# Side-chain changes in a minibinder for sigma-70 region 4

A binder for this site had to fit a surface where hydrophobic side chains lay among acidic and basic ones, spread over both helices and loops. Covering such a surface means burying nonpolar groups without stranding charged ones. The target was region 4 of sigma-70 from Actinomycetes, and the binder was an 82-residue helical miniprotein.

Target sequence: MDLDALEREHTLATAVRRHDELRRRDSLADPDDPDGPRPLGRVESLELLALGEVIARKAGQGRQLTVRTARTAGASWAEIGQSLGMSRQSAWEAHRRWIDGQVAQRGTTGEIGFDDDDAAAARALAGDVAD

Starting binder: MEGFKEKSPKKQYEILMREGKEIMKEAKKYPRADQAVIQLMLDMQELKMIYEAGAPEGLEVQFEETLKSVETLKEVVEKLKQ

This is the structural model for those sequences.
């Protein structure tokens, strides 16, 4: 299993669907019931574990655009942190890392990502953690 | 987009990447389009990743999402021109 390969093969939606399929089979499996679903093997169990991480990564990236919406609407980092169940510092740092990631992505994805002007505007909107 | 679903995956990819880049460039004239621009940007990054991985189910879903984002941004730009 390669987590990065799995992430590249899925959208958020397809990862959730596969995760649900495996989880249901895991819950319903009874090795004493030959007519029921087969238990997960080692490979599928590791896939289920990795899909959870893929889901978290993709949801985190999609969430960051929503954080941008909240900042545009005037939300403080304290309010954003509260909404996400994390500290204001952690929320701000996660968003800053996302901005940096979009700059890095530009070089990798054939110029799809933040250019210098995009990054400057995004950092200005993010502001200081106390805002 | 006319006949998009009948095209080969390679042509669908090429169309979305080309048209996505074109409309994002146009849309940068309108600061109020920025959320739609970034949504399309993220969808195109995802599309490239999944296309290169060759995963047909994920690719089909991502084509649909990216097409929707291209069409949404075009609509936003048309609205802001008025």
């Amino acid at each position: 299993m390669d987590l990065d390969a799995l992430e590249r093969e899925h959208t958020l939606a397809t990862a959730v669907r596969r995760h649900d399929e495996l989880r249901r089979r895991d819950s319903l499996a009874d090795p004493d019931d030959p007519d029921g679903p087969r238990p997960l093997g080692r490979v599928e169990s590791l896939e289920l574990l990795a899909l959870g991480e893929v889901i978290a990564r993709k949801a985190g990236q999609g969430r960051q655009l929503t954080v941008r919406t909240a900042r545009t609407a005037g939300a403080s980092w304290a309010e954003i942190g509260q909404s996400l169940g994390m500290s204001r510092q952690s929320a701000w740092e996660a968003h800053r890392r996302w901005i940096d990631g979009q700059v890095a992505q530009r070089g990798t994805t054939g110029e799809i990502g933040f250019d210098d002007d995009d990054a400057a505007a995004a950092r200005a909107l993010a502001g200081d953690v106390a805002d | 987009m006319e006949g998009f679903k009948e095209k080969s995956p390679k042509k669908q990819y090429e169309i979305l990447m080309r048209e996505g880049k074109e409309i994002m460039k146009e849309a940068k004239k309108y600061p109020r389009a920025d959320q739609a621009v970034i949504q399309l940007m993220l969808d195109m990054q995802e599309l490239k990743m999944i296309y290169e991985a060759g995963a047909p189910e994920g690719l089909e879903v991502q084509f649909e999402e990216t097409l929707k984002s291209v069409e949404t941004l075009k609509e936003v730009v048309e609205k802001l021109k008025q």

All structures and effects came from computational prediction, and none was measured. Each mutant was compared with the parent, meaning the best design up to that point.

## 1. Q35->L/Q45->L

On binder helix 2, Q35 hydrogen-bonded to target R68, T69 and the L65 backbone. Q45 hydrogen-bonded to target Q102 and lay against Q105 and I112. Versus the parent, the double mutant was predicted to bind worse. It could not be placed reliably on the target. Leucine side chains cannot form hydrogen bonds, a plausible cause, though neither mutation was tested alone.

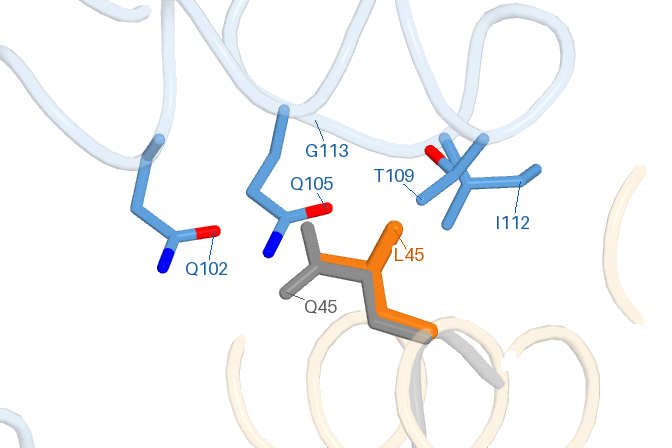
Q45->L overlaid on the parent's pose near target Q102, Q105 and I112, with the old side chain gray, the new one orange and target residues blue. Only one of the repeated predictions is pictured each time, with dashes for its possible hydrogen bonds; the discussion ignores those that don't recur across predictions.

## 2. K25->R

K25, on binder helix 1, had no lasting contact with the target. Modelled binding moved neither up nor down to any clear degree. R25 formed a salt bridge with target E111, while binder L42 lost touch with target W98. An ion pair at the edge of the site may have been worth little in competition with water. The parent was kept.

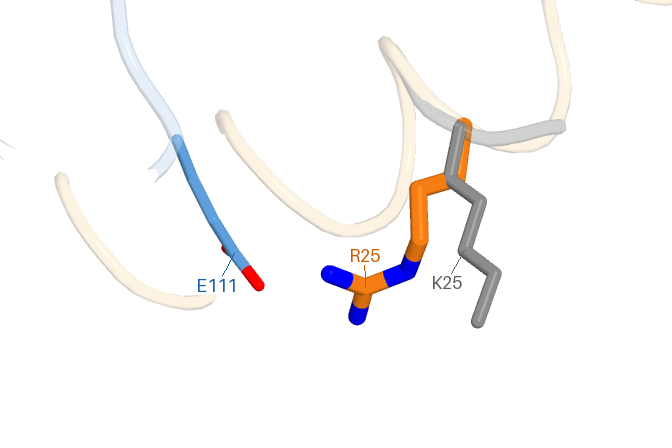
K25->R beside target E111.

## 3. K21->L

Binder K21, a turn earlier, rested against target I112. Predicted affinity stayed about the same. L21 leaned on target E111 instead, and binder M41, L42 and K48 lost their respective contacts with I112, W98 and T109. These losses did not explain the level result, and the mutation was not retained.

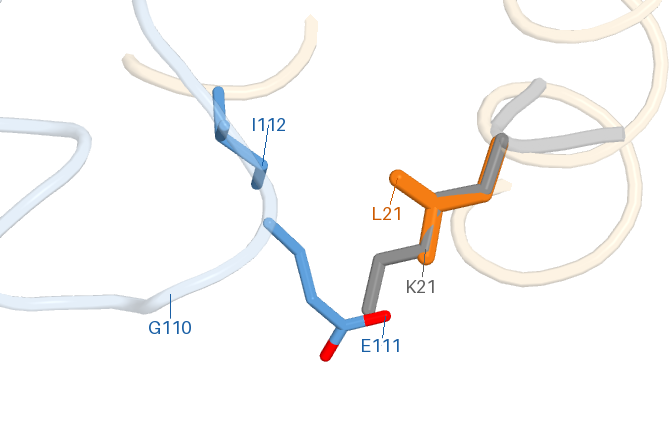
K21->L near target G110, E111 and I112.

## 4. M17->L

M17, also on helix 1, touched target I112 as well. The mutant's computed grip neither tightened nor loosened appreciably. The shorter leucine only grazed I112, suggesting that this contact contributed little. Methionine stayed.

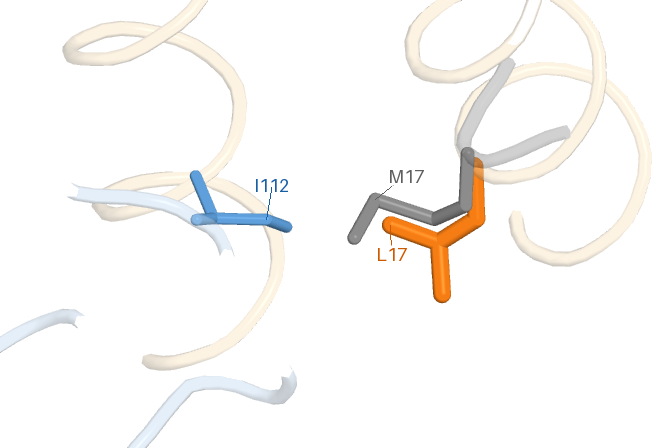
M17->L next to target I112.

## 5. L42->K/E57->K

Binder L42, in the middle of helix 2, sat against target L65 and W98. E57, on helix 3, formed a salt bridge with target R17. The pair was a heavy loser for predicted binding. No dependable pose emerged. One lysine presumably brought charge into a hydrophobic patch and the other faced a like-charged arginine, but their effects could not be separated.

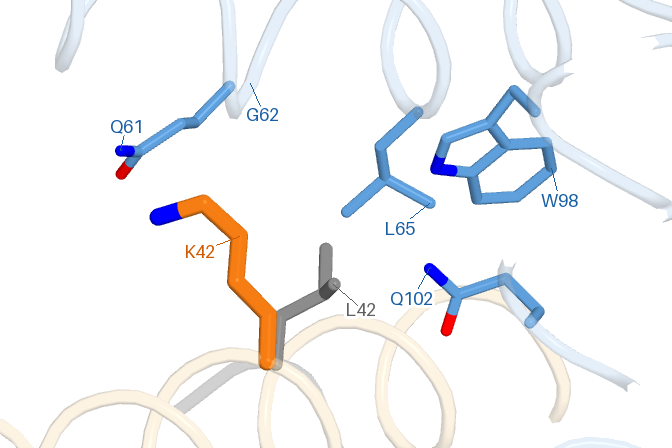
L42->K with target Q61, L65 and W98.

## 6. M49->I/E57->H

Binder M49, late in helix 2, lay along target R8, and E57 was paired with target R17. This mutant was predicted to bind about as well as the parent. I49 still touched R8, while H57 hydrogen-bonded to R17 and met target T14. A neutral polar partner could apparently stand in for the acid, at least alongside I49. Neither mutation was carried forward.

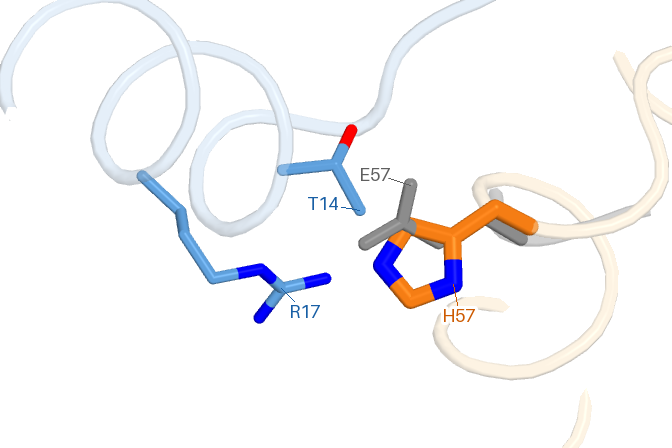
E57->H facing target T14 and R17.

## 7. L42->M/G58->A

Binder L42 contacted target L65 and W98, while G58, on helix 3, only brushed target E9, T11 and T14. Per the model, binding moved upward. M42 kept W98 but gave up L65, and A58 settled against target H10. Flexible methionine may have suited the indole, and alanine may have steadied its helix while filling a small gap. Credit belonged to the pair, and this mutant became the parent.

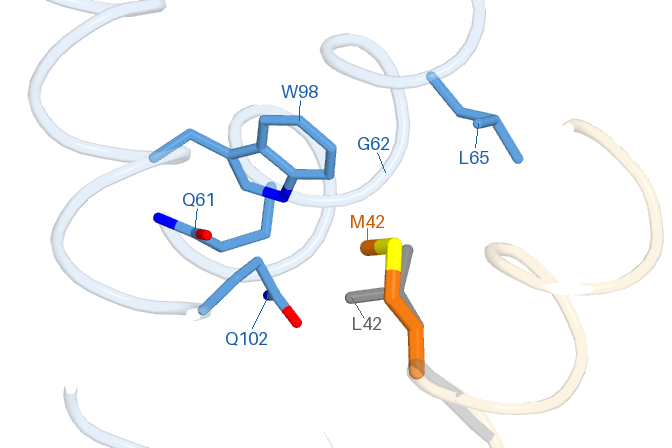
L42->M near target L65, W98 and Q102.

## 8. A53->L

A53, near the end of binder helix 2, touched target R8. Predicted affinity went down. L53 still met R8, but A55 in the following binder loop lost target E9. The larger side chain probably held this end of the binder away from the target.

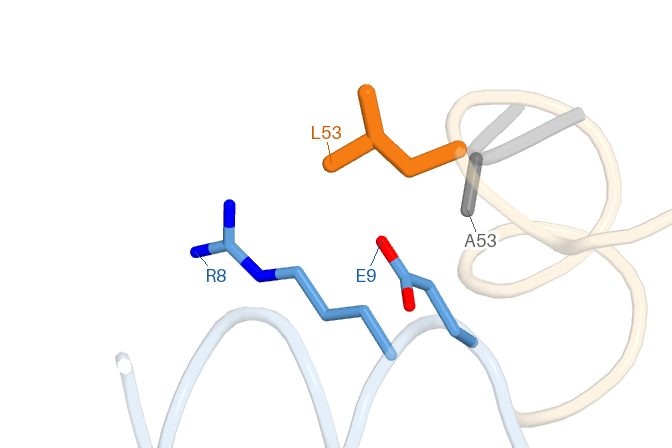
A53->L beside target R8 and E9.

## 9. E46->A

E46, on binder helix 2, formed a salt bridge with target K58. The modelled grip was essentially unchanged. A46 made no persistent contact, binder I50 slipped off target T11, and binder Q35 no longer nestled against target R68. The salt bridge seemed dispensable, but removing it brought no gain, so E46 remained.

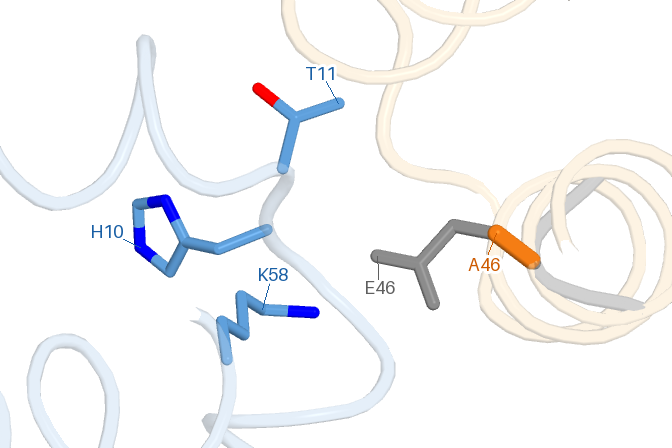
E46->A with target H10, T11 and K58.

## 10. I38->W

I38, on binder helix 2, filled a pocket lined by target L65, R68, W98 and F114. Tryptophan came out a loser for predicted binding. W38 kept those neighbours and reached target A122, and binder M42 gained target Q61 and L65. However, binder Q35 lost its close fit against L65. The bulky ring may have shifted the helix, so that more contact meant a poorer fit.

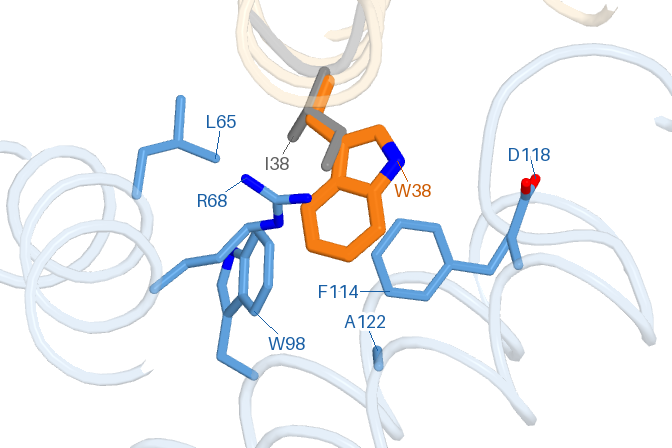
I38->W among target L65, R68, W98, F114 and A122.

## 11. I38->Y/Q62->Y

Binder I38 occupied that same pocket, and Q62, on helix 3, skimmed target T11. Versus the parent, this mutant was predicted to bind far worse. Y38 hydrogen-bonded to target D118 but left L65 and W98, and binder Q35 loosened against L65 and R68. Y62 rested on T11. Poor filling of the pocket was a likely cause, although Y62 could have contributed.

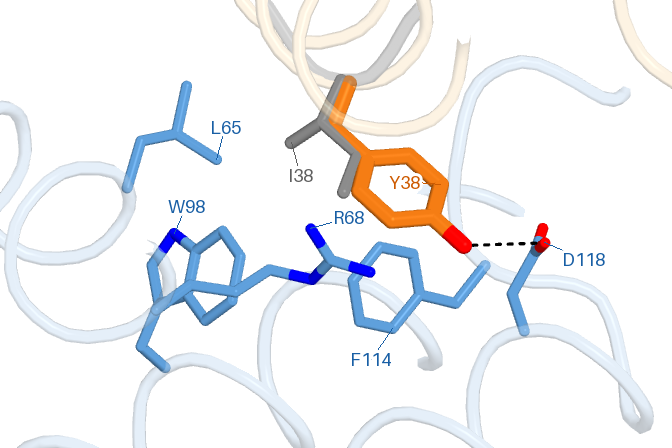
I38->Y with target L65, R68, W98, F114 and D118.

## 12. I38->L/E46->H

The parent had I38 in the pocket and E46 paired with target K58. Computed binding moved downward. L38 lost target W98, H46 scarcely reached target Q61, and binder Q35 lost its packing with L65 and its hydrogen bond to R68. Since removing E46 had been tolerated, suspicion fell on leucine's different branching, though histidine might have carried its own cost.

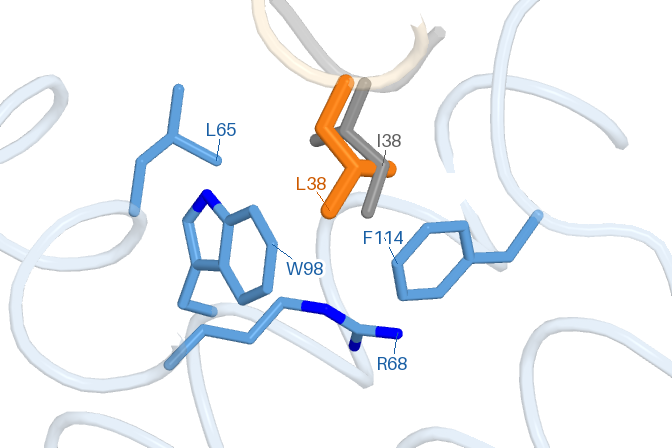
I38->L among target L65, R68, W98 and F114.

## 13. V37->R

V37, next to I38 on binder helix 2, made no sustained contact with the target. Predicted affinity went up. R37 formed a salt bridge with target D118, which binder K28 also engaged. Binder Q45 gained a hydrogen bond to the target I112 backbone, while M41 lost Q102. Arginine's reach and charge probably suited this acidic patch beside the pocket. The mutant became the new parent.

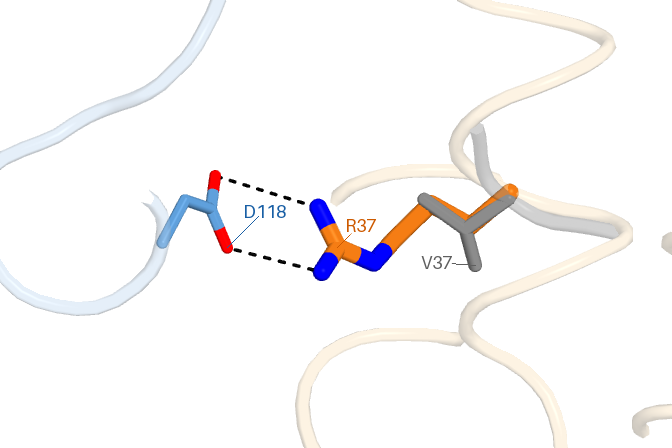
V37->R beside target D118.

## 14. Q39->F/I50->E

On binder helix 2, Q39 lay against target L65 and I50 against target T11. The predicted grip loosened. F39 still touched L65, while E50 met target H10 and formed a salt bridge with K58 but left T11. The ion pair may not have repaid the lost nonpolar contact, or the phenyl ring may have fitted poorly.

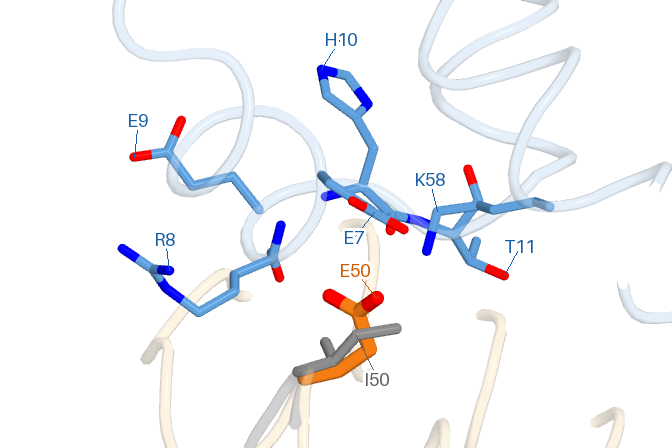
I50->E near target H10, T11 and K58.

## 15. M41->H/Q45->I

Binder M41 lay across the target loop at I112, G113 and F114. Q45 touched target Q105 and I112 and hydrogen-bonded to Q102 and the I112 backbone. In the predictions, this pair lost badly. H41 kept the loop contacts and hydrogen-bonded to Q102. I45 still touched Q105 and I112 but made no hydrogen bonds, and binder K21 left I112. Burying a polar ring, losing the amide, or both could have been responsible.

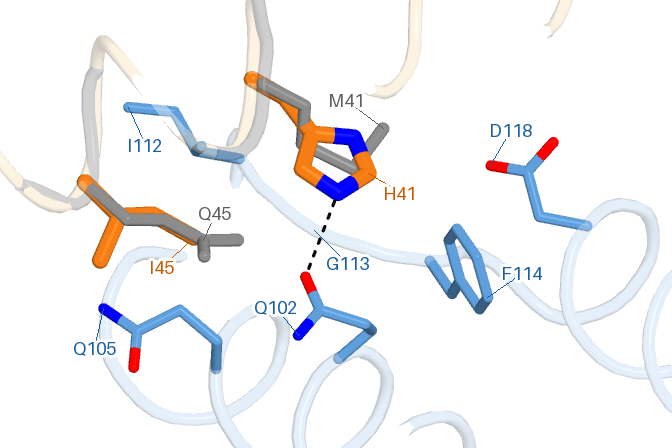
M41->H/Q45->I with target Q102, Q105, I112, G113 and F114.

## 16. Q45->R/V61->I

Binder Q45 linked target Q102 to the I112 backbone, and V61, on helix 3, touched target T11 and T14. The mutant was expected to bind worse than the parent. R45 kept Q102 and Q105 but lost I112 altogether, I61 lost T14, and binder K21 left target E111. Either larger side chain may have been a poor match for its space, and the parent was retained.

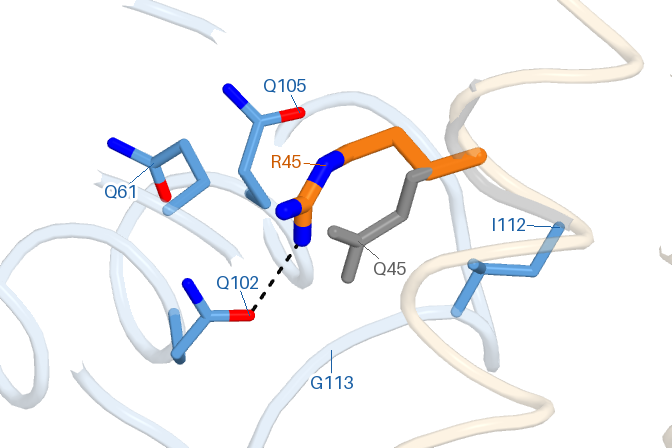
Q45->R near target Q102, Q105 and I112.

## The resulting design

The best design carried V37->R/L42->M/G58->A. It was predicted to bind far better than the starting binder, with a confidently modelled interface.

Final binder: MEGFKEKSPKKQYEILMREGKEIMKEAKKYPRADQARIQLMMDMQELKMIYEAGAPEALEVQFEETLKSVETLKEVVEKLKQ

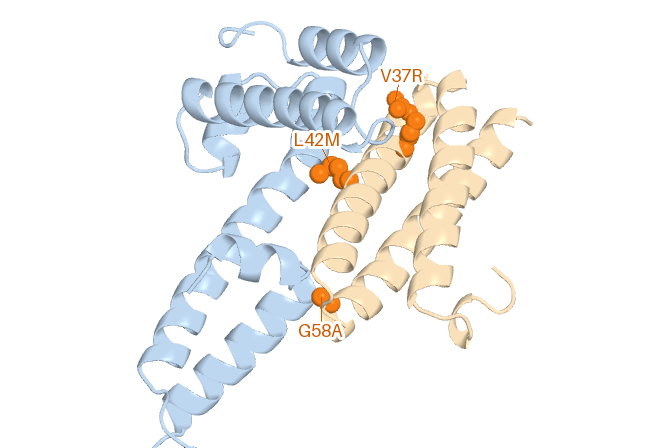
The whole final complex, with the target pale blue, the binder pale orange and the side chains that differ from the start as orange spheres.

## What the target wanted

Binder helix 2 carried most of the interface. The predictions favored isoleucine at 38, in the target's L65/R68/W98/F114 pocket, with nonpolar M41 over the I112 loop and M42 against W98. Around this core they favored glutamines at binder positions 35 and 45 for hydrogen bonding, although those two, like M41, were only changed in double mutants.

The clearest single gain came from arginine at binder position 37, facing target D118. It joined the existing salt bridges from binder K28 to target D115 and D118, and from binder D34 to target R68. Near target R8 and H10, the predictions favored small side chains: alanine at binder position 53 and, together with M42, alanine at 58. Binder positions 17, 21, 25, 46 and 49 tolerated the substitutions tried, and 57 accepted histidine.

The predictions argued against aromatic or differently branched residues at 38 and added bulk at 53. Less certainly, they argued against lysine at 42 or 57 and against replacing the hydrogen-bonding glutamines. An extra contact or salt bridge did not by itself improve predicted binding.